A surface crowded with charges of both signs is a difficult thing to bind. Each charged group gives up some of its water when a binder covers it and needs a partner in return, yet a side chain that suits one neighbor may repel the next. That was the problem on a HEPN domain-containing protein from Bacillota, where the site was a mostly helical face of glutamates, arginines and lysines with a few nonpolar residues among them.

The binder was a nanobody, changed one candidate at a time, with each candidate built on the current lead and compared with it. All structures and outcomes here were computed, and none was confirmed by experiment. Numbering runs sequentially along each chain and follows no antibody scheme.

Target sequence: MNYWLDMGEYDLNTAKAMLDTKRYLYVGFMCHQVIEKMLKGSYVSQKEEVPPYTHNLAYLAELTGLTEEFTEDQRAFIRELRPLNIETRYPENKERIMQALDNEKCLEIYSKTKELSEWIQKRLRS

Starting nanobody: QVQLVESGGGLVQPGGSLRLSCAASGFSFRITSMSWVRQAPGEGFEWVSSISLVNITEDGDSAKGRFTTSRDDAKNTLYLQMSNLQPEDTGVYYCATEYDFGGRRRFGSWGQGTQVTVSS

Co-folded model of the target and the binder:
Amino acid sequence: MNYWLDMGEYDLNTAKAMLDTKRYLYVGFMCHQVIEKMLKGSYVSQKEEVPPYTHNLAYLAELTGLTEEFTEDQRAFIRELRPLNIETRYPENKERIMQALDNEKCLEIYSKTKELSEWIQKRLRS
Amino acid sequence: QVQLVESGGGLVQPGGSLRLSCAASGFSFRITSMSWVRQAPGEGFEWVSSISLVNITEDGDSAKGRFTTSRDDAKNTLYLQMSNLQPEDTGVYYCATEYDFGGRRRFGSWGQGTQVTVSS
């Protein structure tokens, strides 16, 4: 039983709800949280230790060894999630993020988040 | 297949301006971070600037205060507005897709580049 994977799935469902209600800033944020939690879940599954306290997705991917297994597109997507963690952003960046996110972008972000999340989980069951 | 085609280069006098474009196809441009990278004659590649899917930019030392990077997702086009150009800005300018590897910026697909020449 992996607490991080369960919470990641919960966050994915939350991202969908935000998309359906057009709360695009929080679609971005929740998608970042999904992948963070899936990577932390992978860390726990491999090392049986508490994952590092960090929001850095690329760092977590490196620690789990998943970076070398990712496709170029998956590595690129990890970078694209970084600015969407609005808890670590100043208000001026938040306004730019709000203006840049629309339904088409959020649908693509959500879809790629779901795909990567499923890919990570399948890796853990192998 | 990813295609990136740069244009807008040319000959300009010192202090002049140019606007470079990069037409992109074959990938999800609207959610992809993009970079401008340049190469002076006989030199290595120098990162110029980056822009994220949410229009947050990062500029290299050579670009700060003079160059503005932007994107038009409806047209799948990346732009570099260059001003106050100097001879040391001469080189081939490439657009590239960008990704993170081990916390370091890496470049994926590249265009063929467009020549920028700054001389009297």

The first candidate made the change F101Y in the nanobody's CDR3, where the phenylalanine rested against the target's T67. It was predicted to strengthen binding. The tyrosine kept that contact and added a hydrogen bond to the target's E68, so its hydroxyl probably gave the ring a useful polar partner. This became the current lead.

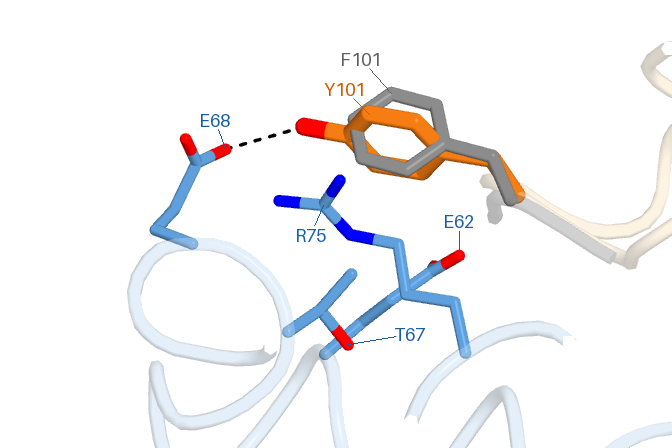
F101Y near the target's E62, T67, E68 and R75, with the old side chain in gray, the new one in orange and target residues in blue. Dashes in these pictures mark polar contacts in a single prediction; some don't hold up in repeat predictions, and the text doesn't count them.

R30K altered a CDR1 arginine that lay against the target's E104, K105 and E108 and formed salt bridges with both glutamates. The lysine came out ahead in the prediction and was kept. It still touched E104 and K105 but bridged only to E108, while the binder's Y101 picked up the target's E62 and its Y99 lost some packing. These contacts do not readily explain the gain.

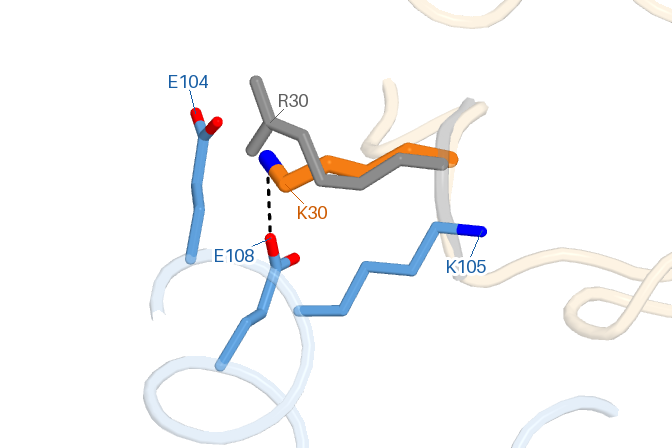
R30K beside the target's E104, K105 and E108.

The next candidate paired L53T with Y101Q. In CDR2, L53 touched the target's I109 and made a backbone hydrogen bond to K105, while Y101 lay against the target's E62 and T67 and hydrogen-bonded to E68. The pair was predicted to weaken binding greatly and was dropped. The threonine kept the backbone bond and gained a hydrogen bond to the target's E80 but left I109, and the glutamine held only T67. Losing nonpolar bulk in both loops was a plausible cause, though the blame could not be divided.

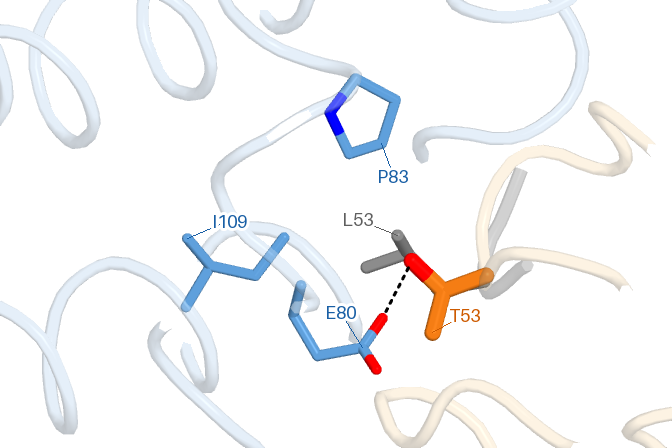
L53T with the target's E80, P83 and I109.

T32R in CDR1 came together with N55G in CDR2. Both old residues were at the fringe of the interface, T32 grazing the target's E80 and N55 its R96 and A100. The calculation favored this candidate, and both changes entered the lead. The arginine settled against the target's A76, while the glycine only brushed R96. The binder's Y99 also regained the target's E72 and A76, and Y101 traded E62 for R75. A positive charge may have suited the nearby glutamates, and glycine may have eased the loop's turn, but neither change was tested alone.

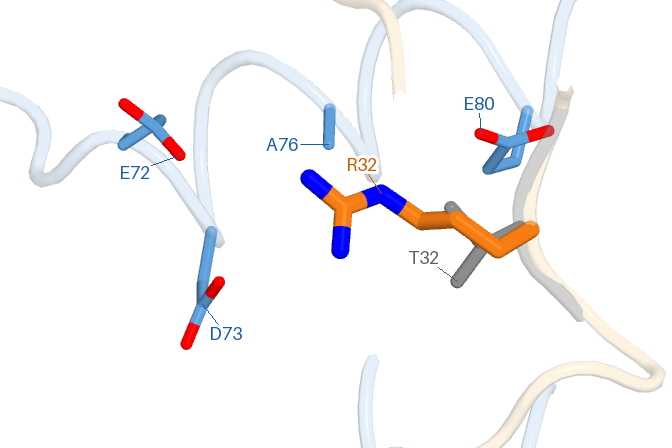
T32R among the target's E72, D73, A76 and E80.

I31L rearranged the branching of a CDR1 side chain that lay against the target's K105, E108 and K112. It was expected to reduce affinity, so the isoleucine stayed. Leucine kept those contacts and added the target's I109, and the binder's K30 gained a salt bridge to E104. Nothing there accounts for the loss, although isoleucine's branch close to the backbone may have held the loop in a better shape.

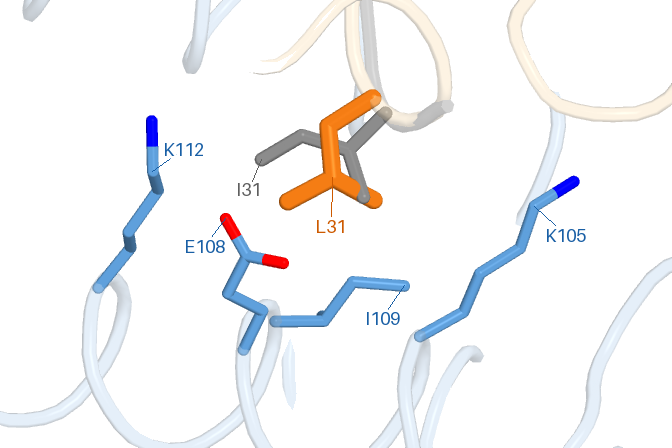
I31L against the target's K105, E108, I109 and K112.

Nearby in CDR1, S28H replaced a serine that hydrogen-bonded to the target's E108. This candidate came out behind in the prediction and was set aside. Histidine touched E108 without the hydrogen bond, and the binder's K30 switched its salt bridge from E108 to E104. The small hydroxyl seemed to fit this glutamate better than a ring did.

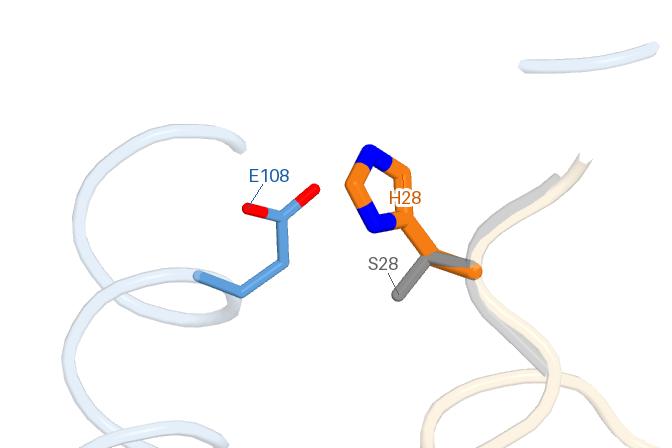
S28H next to the target's E108.

Another candidate combined I31Y with Y99D. I31 still lay against the target's K105, E108 and K112, and Y99, in CDR3, spread across its E72, R75 and A76. The pair was predicted to destabilize the complex severely and was discarded. The new tyrosine touched only K105, and the aspartate merely grazed the target's R79. The binder's S28 lost its hydrogen bond and K30 its packing as well. A bulky ring may have disturbed CDR1 while a short acid left the CDR3 patch uncovered, and either could have been costly.

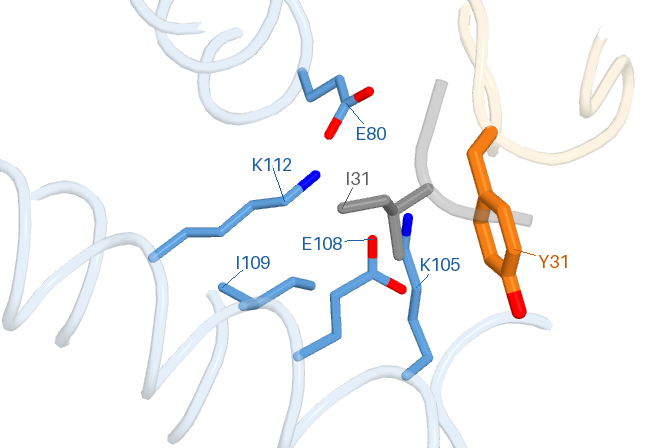
I31Y with the target's E80, K105, E108, I109 and K112.

K30R and Y101F together restored two starting residues. K30 had been touching the target's E104 and K105 and bridging to E108, while Y101 touched T67 and R75 and hydrogen-bonded to E68. The calculation disfavored the pair, and the lead stood. Arginine kept the E108 bridge and phenylalanine kept the packing, but the E68 bond disappeared, as did a salt bridge from the binder's D100 to the target's R79. The result agreed with the earlier single changes without showing which reversal mattered more.

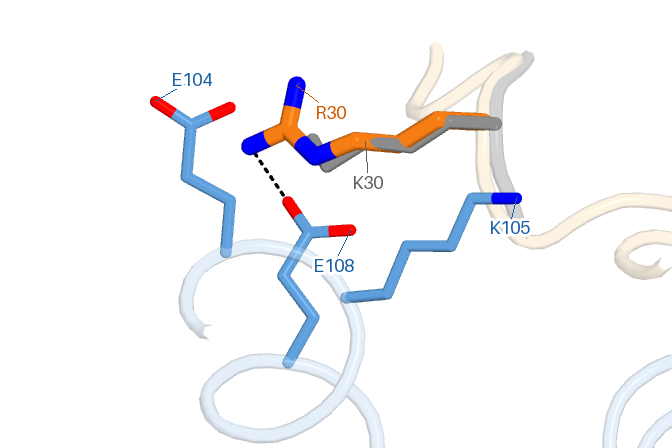
K30R alongside the target's E104, K105 and E108.

G103N added a side chain at a CDR3 glycine whose backbone hydrogen-bonded to the target's E62. It was expected to enhance affinity, and it was carried forward. The asparagine hydrogen-bonded to the target's N56, and the loop's backbone bonds to E62 were lost. Elsewhere the binder's R32 formed a salt bridge with the target's E80, S33 met R79, and S52 met P83. The binder's D100 lost its bridge to R79, but its R105 also moved away from that like charge. The benefit probably came from this wider resettling along with the new amide contact.

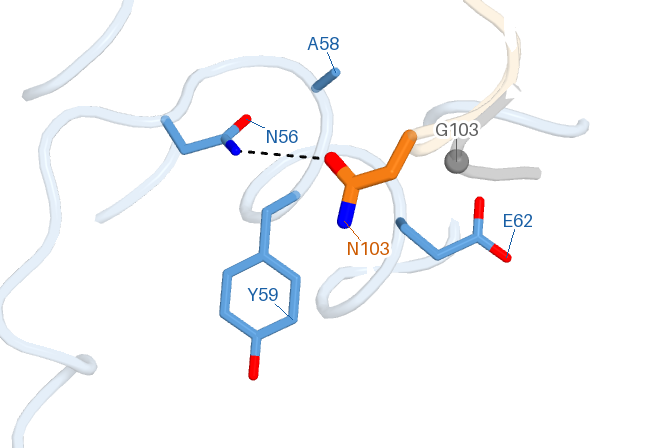
G103N near the target's N56, A58, Y59 and E62.

S52Y and Y99L were then tried together. In CDR2, S52 touched the target's P83, and Y99 covered its E72, R75 and A76. This candidate fell far behind in the prediction and was not kept. Y52 stayed on P83 and hydrogen-bonded to the target's R79, while L99 lost R75. The binder's R32 salt bridge, L53 backbone bond and N103 hydrogen bond all vanished. Such scattered losses suggested that the nanobody had shifted, though either change might have moved it.

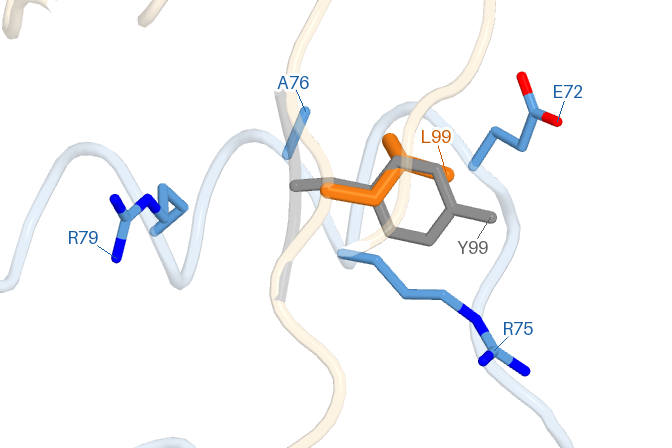
Y99L with the target's E72, R75, A76 and R79.

Y99V changed that tyrosine alone, taking its ring off the target's E72, R75 and A76. It was predicted to weaken binding, and the tyrosine remained. Valine reached only E72, and the binder's R32 lost both A76 and its bridge to the target's E80, despite new contacts for D100 and Y101. Valine was probably too short to span this stretch of helix.

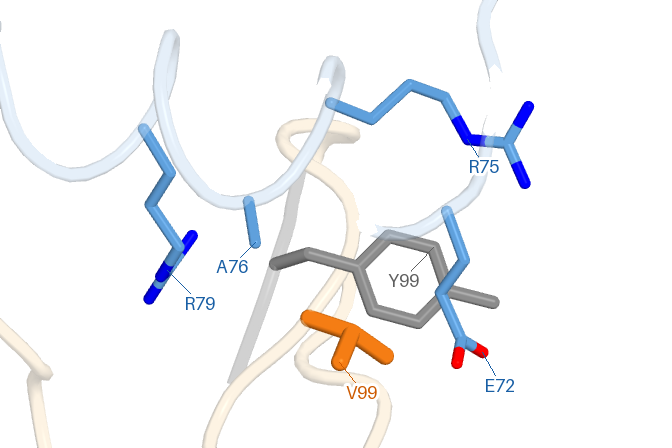
Y99V facing the target's E72, R75, A76 and R79.

Y99Q put a flexible polar side chain in place of the same ring over the target's E72, R75 and A76. It was disfavored by the calculation and left out. Glutamine kept those contacts and even hydrogen-bonded to R75, but the binder's E58 lost its salt bridge to the target's R82. Taken with valine, this suggested that reach was not enough and that the broad, rigid ring itself mattered.

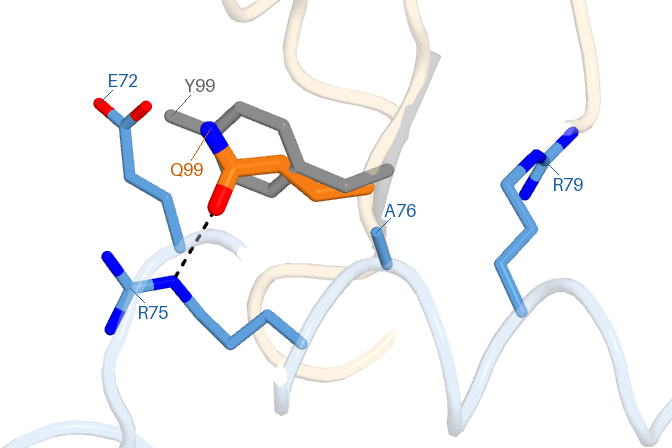
Y99Q beside the target's E72, R75, A76 and R79.

S28G removed the serine side chain that hydrogen-bonded to the target's E108. Affinity was expected to drop sharply, so the serine was retained. Glycine scarcely reached E108, and the binder's K30 lost its bridge to that glutamate, just as it had with histidine. The serine likely helped hold E108 and K30 together, and glycine may also have loosened the loop.

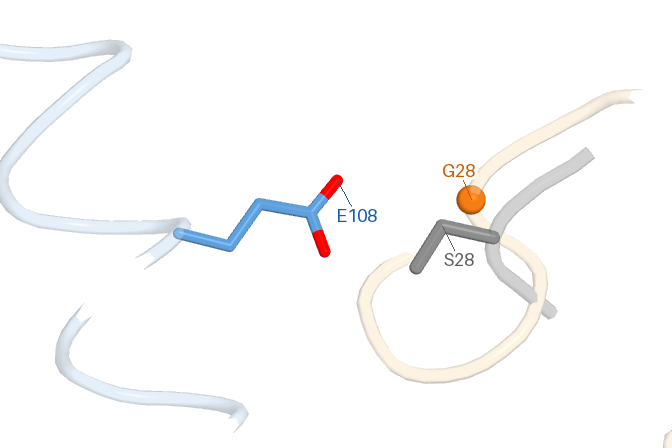
S28G next to the target's E108.

D100N neutralized a CDR3 aspartate that lay against the target's A58 and R79 and formed a salt bridge with R82. The change was predicted to destabilize the complex greatly and was dropped. Asparagine kept none of that arrangement, making a backbone hydrogen bond to R79 instead, and the binder's R32 lost its bridge to the target's E80. Because the two side chains are nearly the same shape, the missing negative charge beside these arginines was the likely cause.

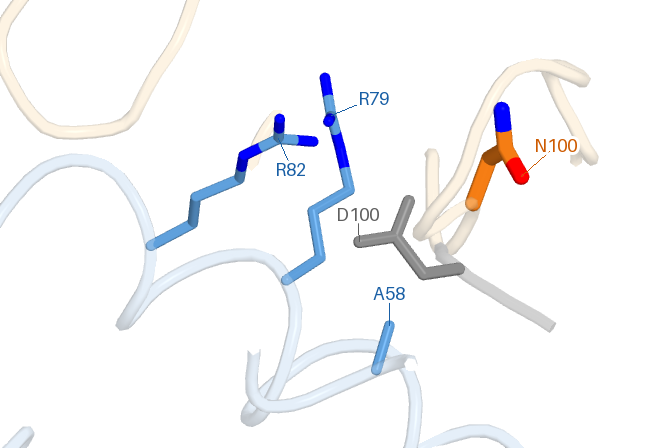
D100N among the target's A58, R79 and R82.

K30R was also tried by itself, replacing the lysine that touched the target's E104 and K105 and bridged to E108. It came out behind in the prediction, and the lysine stayed. Arginine bridged to both glutamates, though it no longer packed against E104, and the binder's S52 lost the target's P83. Lysine had now been preferred on two backgrounds, perhaps because its smaller tip fitted better, and an extra salt bridge had not made up the difference.

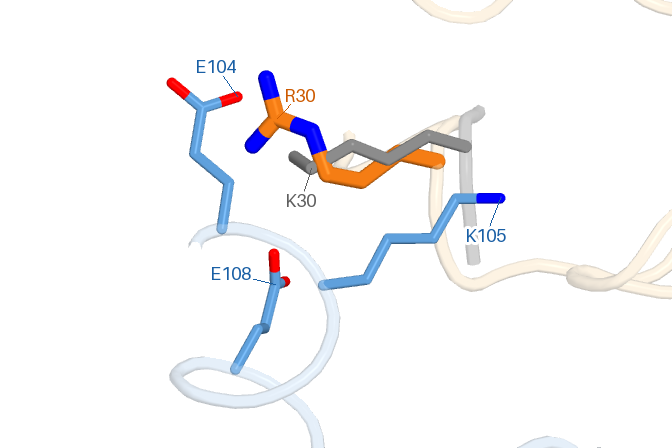
K30R with the target's E104, K105 and E108.

The best design overall was the lead reached with G103N. It carried R30K, T32R, N55G, F101Y and G103N, came out far ahead of the starting nanobody in the prediction, and had a confidently modelled interface.

Final nanobody: QVQLVESGGGLVQPGGSLRLSCAASGFSFKIRSMSWVRQAPGEGFEWVSSISLVGITEDGDSAKGRFTTSRDDAKNTLYLQMSNLQPEDTGVYYCATEYDYGNRRRFGSWGQGTQVTVSS

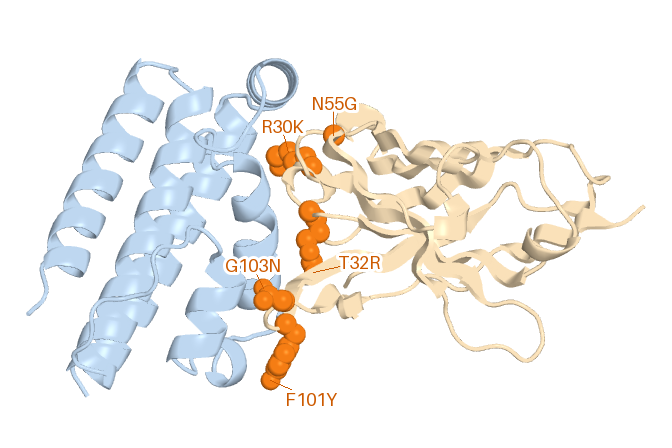
The whole final complex, with the target in pale blue, the nanobody in pale orange and the side chains that differ from the start as orange spheres.

For this target, the predictions favor a CDR1 gathered around the target's E108, with a small hydroxyl at binder position 28, lysine at 30 and isoleucine at 31. In CDR3 they favor tyrosine at 99 across the target's E72, R75 and A76, a negative charge at 100 beside R79 and R82, and an amide at 103 facing N56. Tyrosine is also preferred at 101, against the target's T67 and R75, although its hydrogen bond to E68 was not evident in the final model.

Arginine at binder position 32, bridging to the target's E80, and glycine at 55 are supported only as a pair. Other contacts were never tested in isolation. The binder's L53 and V54 covered the target's nonpolar I109, P83, I97, A100 and L101, and the binder's E58, D73 and E98 paired with the target's R82, K105 and R79, respectively.

The predictions argue most strongly against removing the serine at binder position 28 or the charge at 100. They also disfavor giving up the ring at 99, or putting histidine at 28, arginine at 30 or leucine at 31. On this crowded surface, an added contact was a poor guide by itself, and a new one was often offset by losses among its neighbors.